# Nanobody variants against ribosomal protein bL25

Target, large ribosomal subunit protein bL25 from Pseudomonadota: MLTINATVRKEQGKGASRRLRVANRFPAIVYGGNEEPIAIDLDHNEVINQEHKSEFYADFVNLVIDGKATKVKVKAVQRHEYKPKITHIDFLRA

Starting nanobody, numbered sequentially along the chain: EVQLVESGGGLVKPGGSLRLSCAASGRIDRTVLEAWFRQAPGKEREFVSAIFADGDTYYADSVKGRFTISRDNAKNSLYLQMNSLRAEDTAVYYCAAYVLVDEDGDPFFAYYWGQGTLVTVSS

Predicted structure:
Amino acid sequence: MLTINATVRKEQGKGASRRLRVANRFPAIVYGGNEEPIAIDLDHNEVINQEHKSEFYADFVNLVIDGKATKVKVKAVQRHEYKPKITHIDFLRA
Amino acid sequence: EVQLVESGGGLVKPGGSLRLSCAASGRIDRTVLEAWFRQAPGKEREFVSAIFADGDTYYADSVKGRFTISRDNAKNSLYLQMNSLRAEDTAVYYCAAYVLVDEDGDPFFAYYWGQGTLVTVSS
């Protein structure tokens, strides 16, 4: 089971999203399990290095959000039109 | 700019029903999820219900079976049907949306919140 580190997003909007992209981070959402949805952000290099592994899509991922582990499944991935860059991930709690 | 506006709150007796609405405006490219939260005086905001773009719905245990979340895509509106209301349902109810916003060809994902509508359940 792959482990990916994440941070809870404190700021939203166009400026905050631009700052994430400059820092080579991208947004994601965690939902399901009758708990509140949580907006997070992830380091692009960390994720893309793991995304090449088949278990990233086929198995659960151990998502560590601000130090707290949550078991999730990758539900959807949105990508850049021209480059192999991820723009957003939807995570469903196990 | 995306704005969410709740309506339908009010005073209702225990066992009664209310239907909350949330109208979204602004340039929304895609809706990922929409949700209702509530906050009673002196308490932390708590999750009530969510609906996702694929139609999947989720409910907090405290409201499951009594509340129904739904969406009217034509009106770009979110609803919460609240039945069998109890005193503990008294709170300010907030709608929220996690959406893709497209501004000048520079789309971004953001979570937006409404200003809230008060629901009071009292005899």
């Amino acid at each position: 089971m792959l482990t990916i580190n994440a941070t809870v997003r404190k700021e939203q909007g166009k400026g905050a999203s631009r700052r994430l992209r400059v820092a080579n981070r991208f947004p994601a959402i965690v939902y399901g399990g009758n708990e509140e949805p949580i907006a997070i952000d992830l380091d692009h290099n960390e994720v893309i290095n793991q995304e090449h592994k088949s278990e990233f899509y086929a198995d659960f991922v151990n998502l560590v959000i601000d130090g707290k582990a949550t078991k999730v499944k990758v539900k959807a991935v949105q990508r850049h039109e021209y480059k192999p860059k991820i723009t957003h991930i939807d995570f469903l709690r196990a | 700019e995306v704005q969410l506006v709740e309506s339908g709150g009010g005073l209702v007796k225990p066992g009664g029903s209310l239907r909350l609405s949330c109208a979204a405006s602004g340039r929304i490219d895609r809706t990922v999820l929409e949700a209702w939260f509530r906050q009673a005086p002196g308490k932390e905001r708590e999750f009530v219900s969510a609906i996702f773009a694929d139609g999947d719905t989720y409910y907090a245990d405290s409201v499951k079976g009594r509340f129904t979340i739904s969406r009217d895509n034509a009106k770009n509106s979110l609803y919460l049907q609240m039945n069998s209301l109890r005193a503990e349902d008294t709170a300010v109810y907030y709608c929220a949306a996690y959406v893709l916003v497209d501004e000048d060809g520079d789309p971004f994902f953001a979570y937006y919140w409404g200003q809230g509508t008060l629901v009071t359940v009292s005899s």

All structures and outcomes here come from computation rather than measurement.

1. When introduced into the starting binder, p.Glu103Trp has no clear effect on predicted binding. In CDR3, Glu103 forms a salt bridge with target Lys14, whereas tryptophan only grazes that lysine. The bridge appears dispensable, and the starting design remains the incumbent.

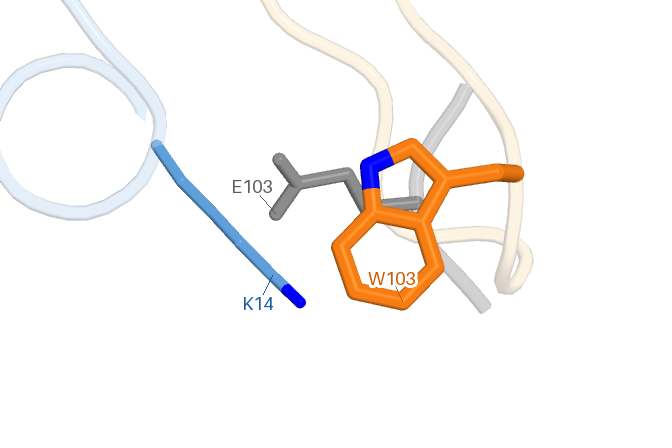
p.Glu103Trp beside target Lys14, with the old side chain gray, the new one orange and target residues blue. These views use one predicted model apiece and draw its polar contacts as dashes; the text follows the consensus of the predictions, so the two can differ.

2. In the p.Phe109Ser variant, the modelled interaction is roughly preserved. This CDR3 position keeps target Arg9 and Pro27 as partners but trades packing against Gln78 and His88 for hydrogen bonds to Gly13 and Ser17. Among other shifts, binder Arg30 leaves target Gln78 for a salt bridge with Asp90. Gains may offset losses, and the incumbent stays.

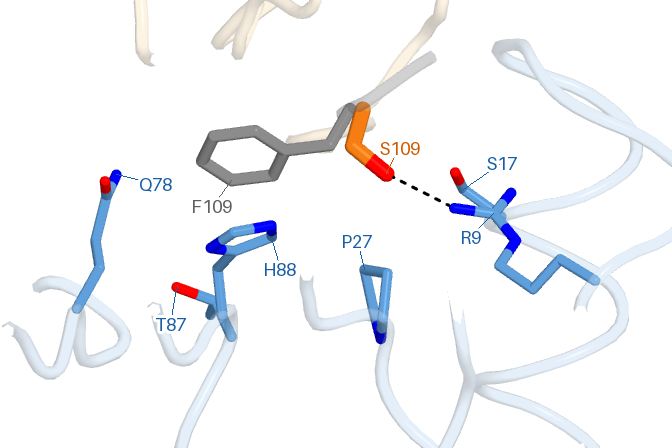
p.Phe109Ser with target Arg9, Ser17, Pro27, Gln78 and His88.

3. Modelling p.Glu103Gln suggests essentially unchanged binding. Glutamine still lies against target Lys14 but cannot form the salt bridge, again implying that this charge is optional. Glu103 is retained.

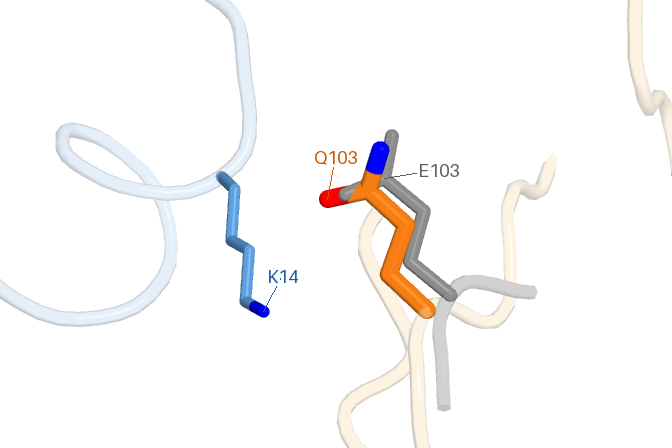
p.Glu103Gln beside target Lys14.

4. Swapped into the incumbent, p.Tyr98His is predicted to impair binding severely. Tyr98 in CDR3 rests on target strand residues Ile29 and His88 and hydrogen-bonds to the latter. The smaller histidine may not span both, although the variant cannot be placed reliably. Tyr98 stays.

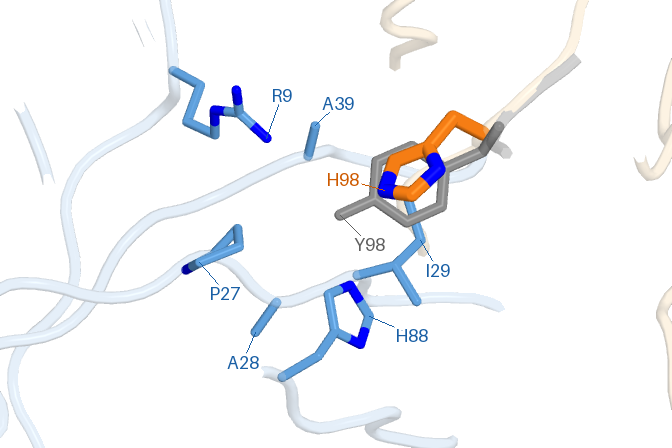
p.Tyr98His overlaid on the incumbent's pose, near target Pro27, Ile29 and His88.

5. When introduced into this binder, p.Ala50Asn greatly impairs predicted binding and is dropped. Ala50 in CDR2 only brushes target Pro37, and the variant's placement is uncertain, so contacts explain little. There may be no room for a larger, polar side chain.

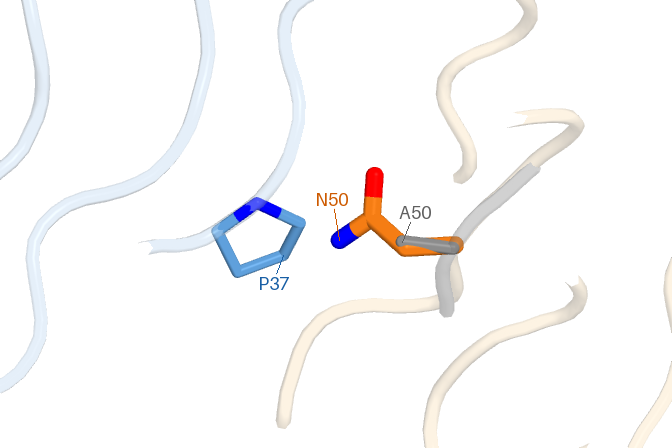
p.Ala50Asn overlaid on the incumbent's pose, near target Pro37.

6. In the p.Leu33Asp variant, the predicted interaction is much weaker. Leu33 in CDR1 sits against target Ile29 and Pro37, a nonpolar patch where burying a carboxylate is probably costly. No dependable bound arrangement emerges, and leucine is kept.

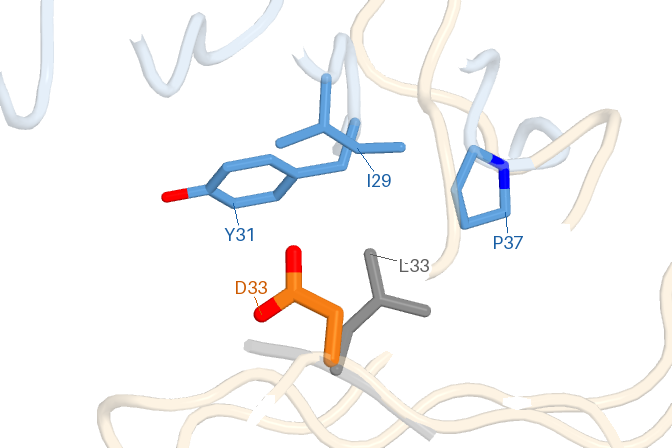
p.Leu33Asp overlaid on the incumbent's pose, near target Ile29, Tyr31 and Pro37.

7. Modelling p.Tyr98Met suggests far poorer binding, with no reliable geometry. Methionine is hydrophobic but lacks the ring and hydroxyl that tyrosine presents to target Ile29 and His88. Together with the histidine result, this implies that neither hydrophobicity nor a small ring suffices. The incumbent stands.

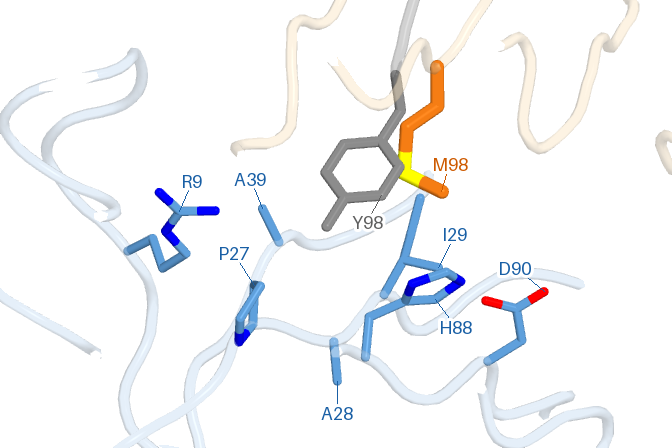
p.Tyr98Met with target Pro27, Ile29, His88 and Asp90.

8. Swapped into the incumbent, p.Tyr98Asp/p.Tyr111Arg sharply impairs predicted binding and is discarded. Binder Tyr111, in CDR3, lies against target Gln12, Ile29 and Ala39, with a backbone hydrogen bond to Gln12. Both mutations replace rings beside target Ile29 with charges, a plausible mismatch, but the new contacts are uncertain and the effects cannot be separated.

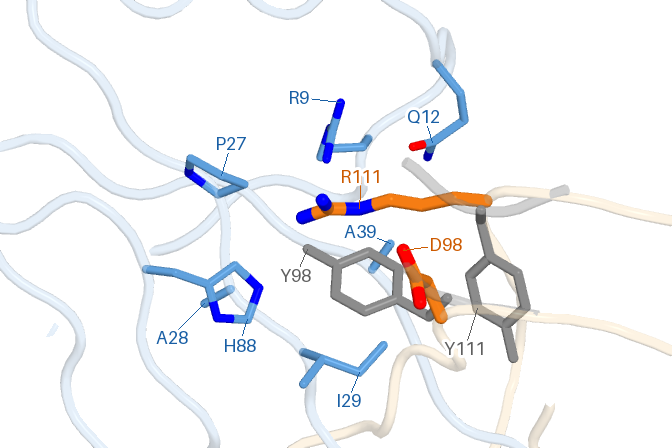
p.Tyr98Asp/p.Tyr111Arg overlaid on the incumbent's pose, near target Gln12, Ile29, Ala39 and His88.

9. When introduced together, p.Leu33Ile/p.Tyr59His impair predicted binding, and neither is kept. Isoleucine branches closer to the backbone and may fit target Ile29 and Pro37 less well, while Tyr59 in CDR2 only skims target Asn34. The variant has no trustworthy placement, and either mutation could be responsible.

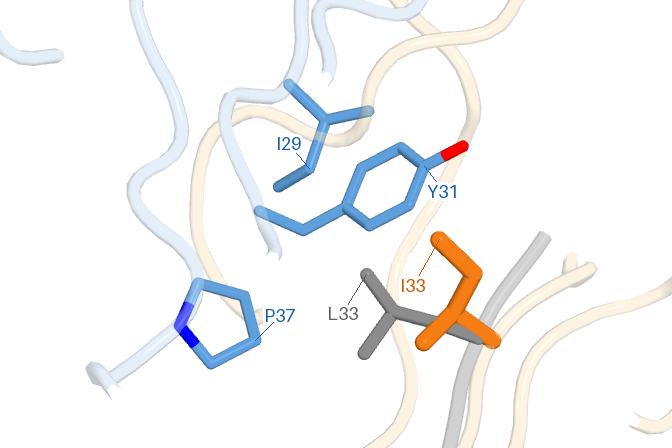
p.Leu33Ile overlaid on the incumbent's pose, near target Ile29, Tyr31 and Pro37.

10. In the p.Tyr111His variant, the computed interaction is weakened. A smaller, more polar ring probably covers target Gln12, Ile29 and Ala39 less well, though its position is unresolved. The starting design is still the incumbent.

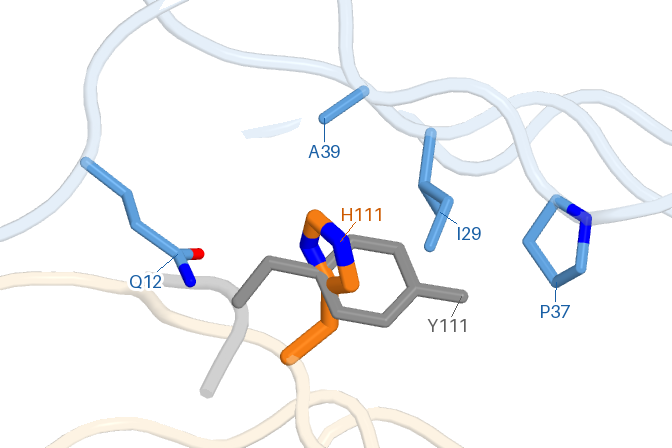
p.Tyr111His with target Gln12, Ile29, Pro37 and Ala39.

11. Modelling p.Asp106Glu suggests better binding, and the variant becomes the incumbent. Asp106 in CDR3 forms salt bridges with target helix residues Arg18 and Arg21. Glutamate instead lies against and pairs with target Lys14, which loses its bridge to binder Glu103. Extra reach may suit this basic helix, although the exchange of partners does not by itself explain the gain.

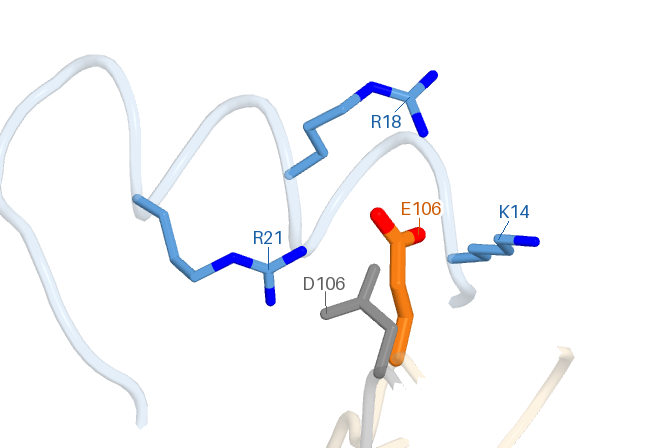
p.Asp106Glu with target Lys14, Arg18 and Arg21.

12. Swapped into the incumbent, p.Phe109Tyr boosts predicted binding and is carried forward. Both rings contact target Pro27 and His88, and the backbone hydrogen bond to Arg9 persists. The benefit may be indirect, since binder Arg30 gains packing against target Gln78 and a salt bridge with Asp90.

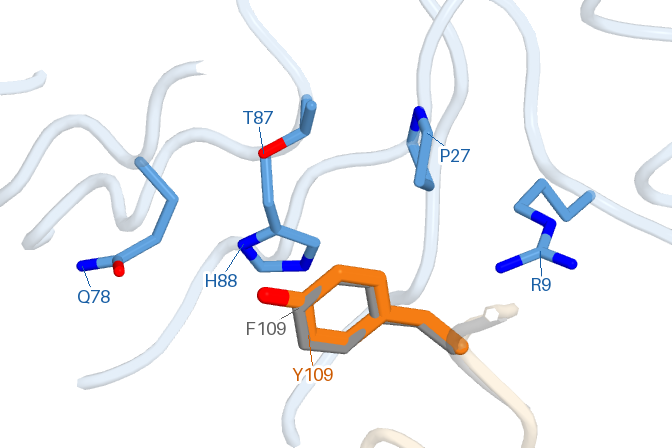
p.Phe109Tyr with target Arg9, Pro27, Gln78 and His88.

13. When introduced into this binder, p.Leu33Ile/p.Phe108Trp greatly impairs predicted binding, so the incumbent stays. Isoleucine adds target Tyr31 to leucine's contacts, and tryptophan in CDR3 meets target Gly13, Lys14 and Ser17 as phenylalanine does. Target Lys14 loses bridges to binder Asp104 and Glu106 while regaining Glu103, and binder Tyr58 leaves target Tyr31. These shifts may contribute, but neither mutation is tested alone.

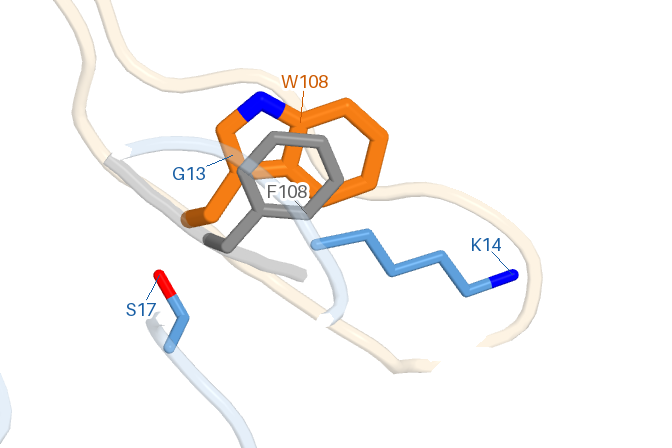
p.Phe108Trp with target Gly13, Lys14 and Ser17.

14. In the p.Pro107Gln/p.Tyr111Trp variant, the predicted interaction is strengthened, and both mutations are kept. The two positions retain their backbone hydrogen bonds to target Arg21 and Gln12, respectively. Packing at binder position 111 moves from target Gln12 and Ala39 to Pro37, while binder Glu106 loses its bridge to target Lys14. A broad indole against proline could help, as could a less constrained CDR3 backbone.

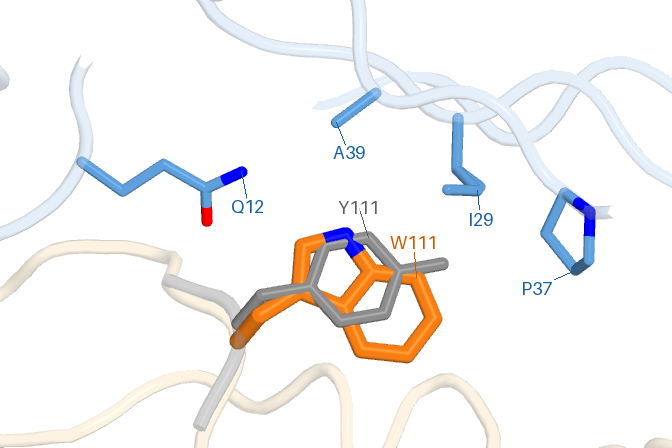
p.Tyr111Trp with target Gln12, Ile29, Pro37 and Ala39.

15. Modelling p.Phe52Asp suggests better binding, giving a new incumbent. Aspartate keeps this CDR2 position's contact with target Tyr31 and adds a salt bridge to Lys75, as do binder Asp54 and Asp56. This acidic cluster seems to outweigh the contacts that binder Arg30, Leu33 and Phe37 lose with target Asp90, Ile29 and Glu36, respectively.

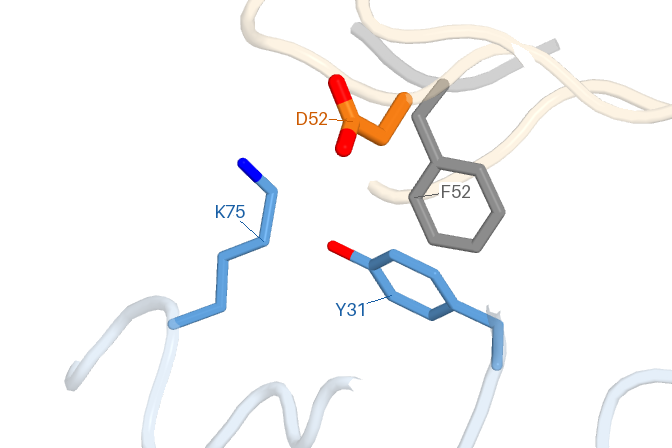
p.Phe52Asp with target Tyr31 and Lys75.

16. Swapped into the incumbent, p.Tyr58Phe/p.Ala110Thr leaves predicted binding about the same and is not adopted. Either ring at CDR2 position 58 contacts target Tyr31, Gly32 and Leu92, suggesting that the hydroxyl matters little. Binder Ala110 rests against target Gln12, whereas threonine only grazes Gln12 and Gly13. New hydrogen bonds from binder Asp52 to target Tyr31 and binder Glu103 to target Lys14 bring no evident net gain.

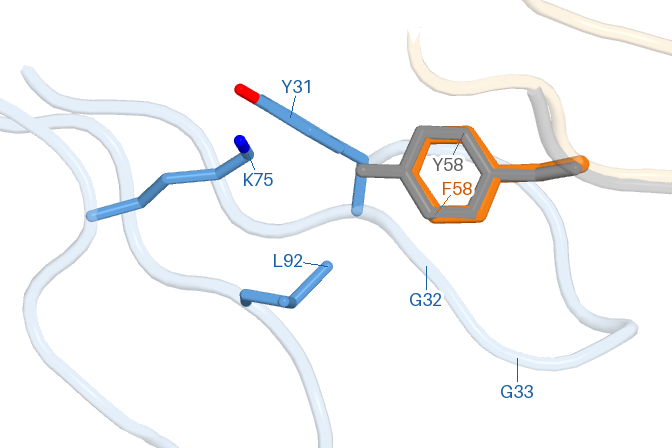
p.Tyr58Phe with target Tyr31, Gly32, Gly33, Lys75 and Leu92.

The best design overall carries p.Phe52Asp/p.Asp106Glu/p.Pro107Gln/p.Phe109Tyr/p.Tyr111Trp. It is predicted to bind far better than the start, with a confidently modelled interface.

Final sequence: EVQLVESGGGLVKPGGSLRLSCAASGRIDRTVLEAWFRQAPGKEREFVSAIDADGDTYYADSVKGRFTISRDNAKNSLYLQMNSLRAEDTAVYYCAAYVLVDEDGEQFYAWYWGQGTLVTVSS

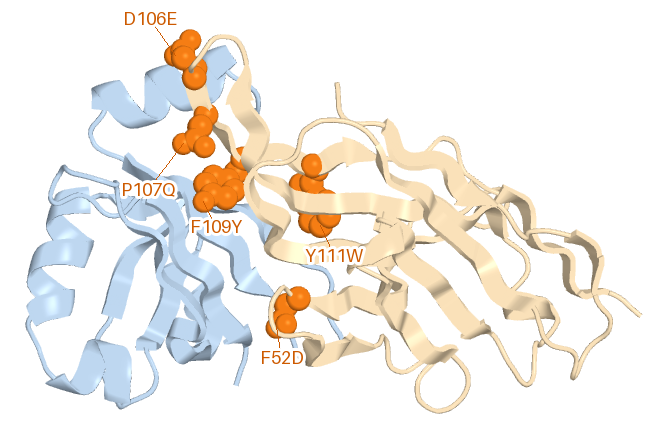
The final complex, with the target pale blue, the binder pale orange and side chains that differ from the start as orange spheres.

Against this target, the predictions favor a closely fitting nonpolar center. They prefer tyrosine at binder position 98 against target Ile29 and His88, and leucine at 33 against target Tyr31 and Pro37. Aromatic residues surround this center: binder Tyr109 meets target Pro27 and His88, binder Tyr58 covers target Tyr31, and the untested framework Phe47 lies along target Asn34 to Pro37. A large ring appears to suit binder position 111, although tryptophan is assessed only alongside Gln107.

The predictions also favor acids facing the target's basic patches. In the final model, binder Asp52, Asp54 and Asp56 surround target Lys75, binder Asp104 pairs with target Lys14, and binder Glu106 bridges target Arg18 and Arg21. Binder position 103 is tolerant. The binder changes they disfavor are replacing Tyr98, aspartate at 33, asparagine at 50, histidine at 111, and both combinations containing Ile33.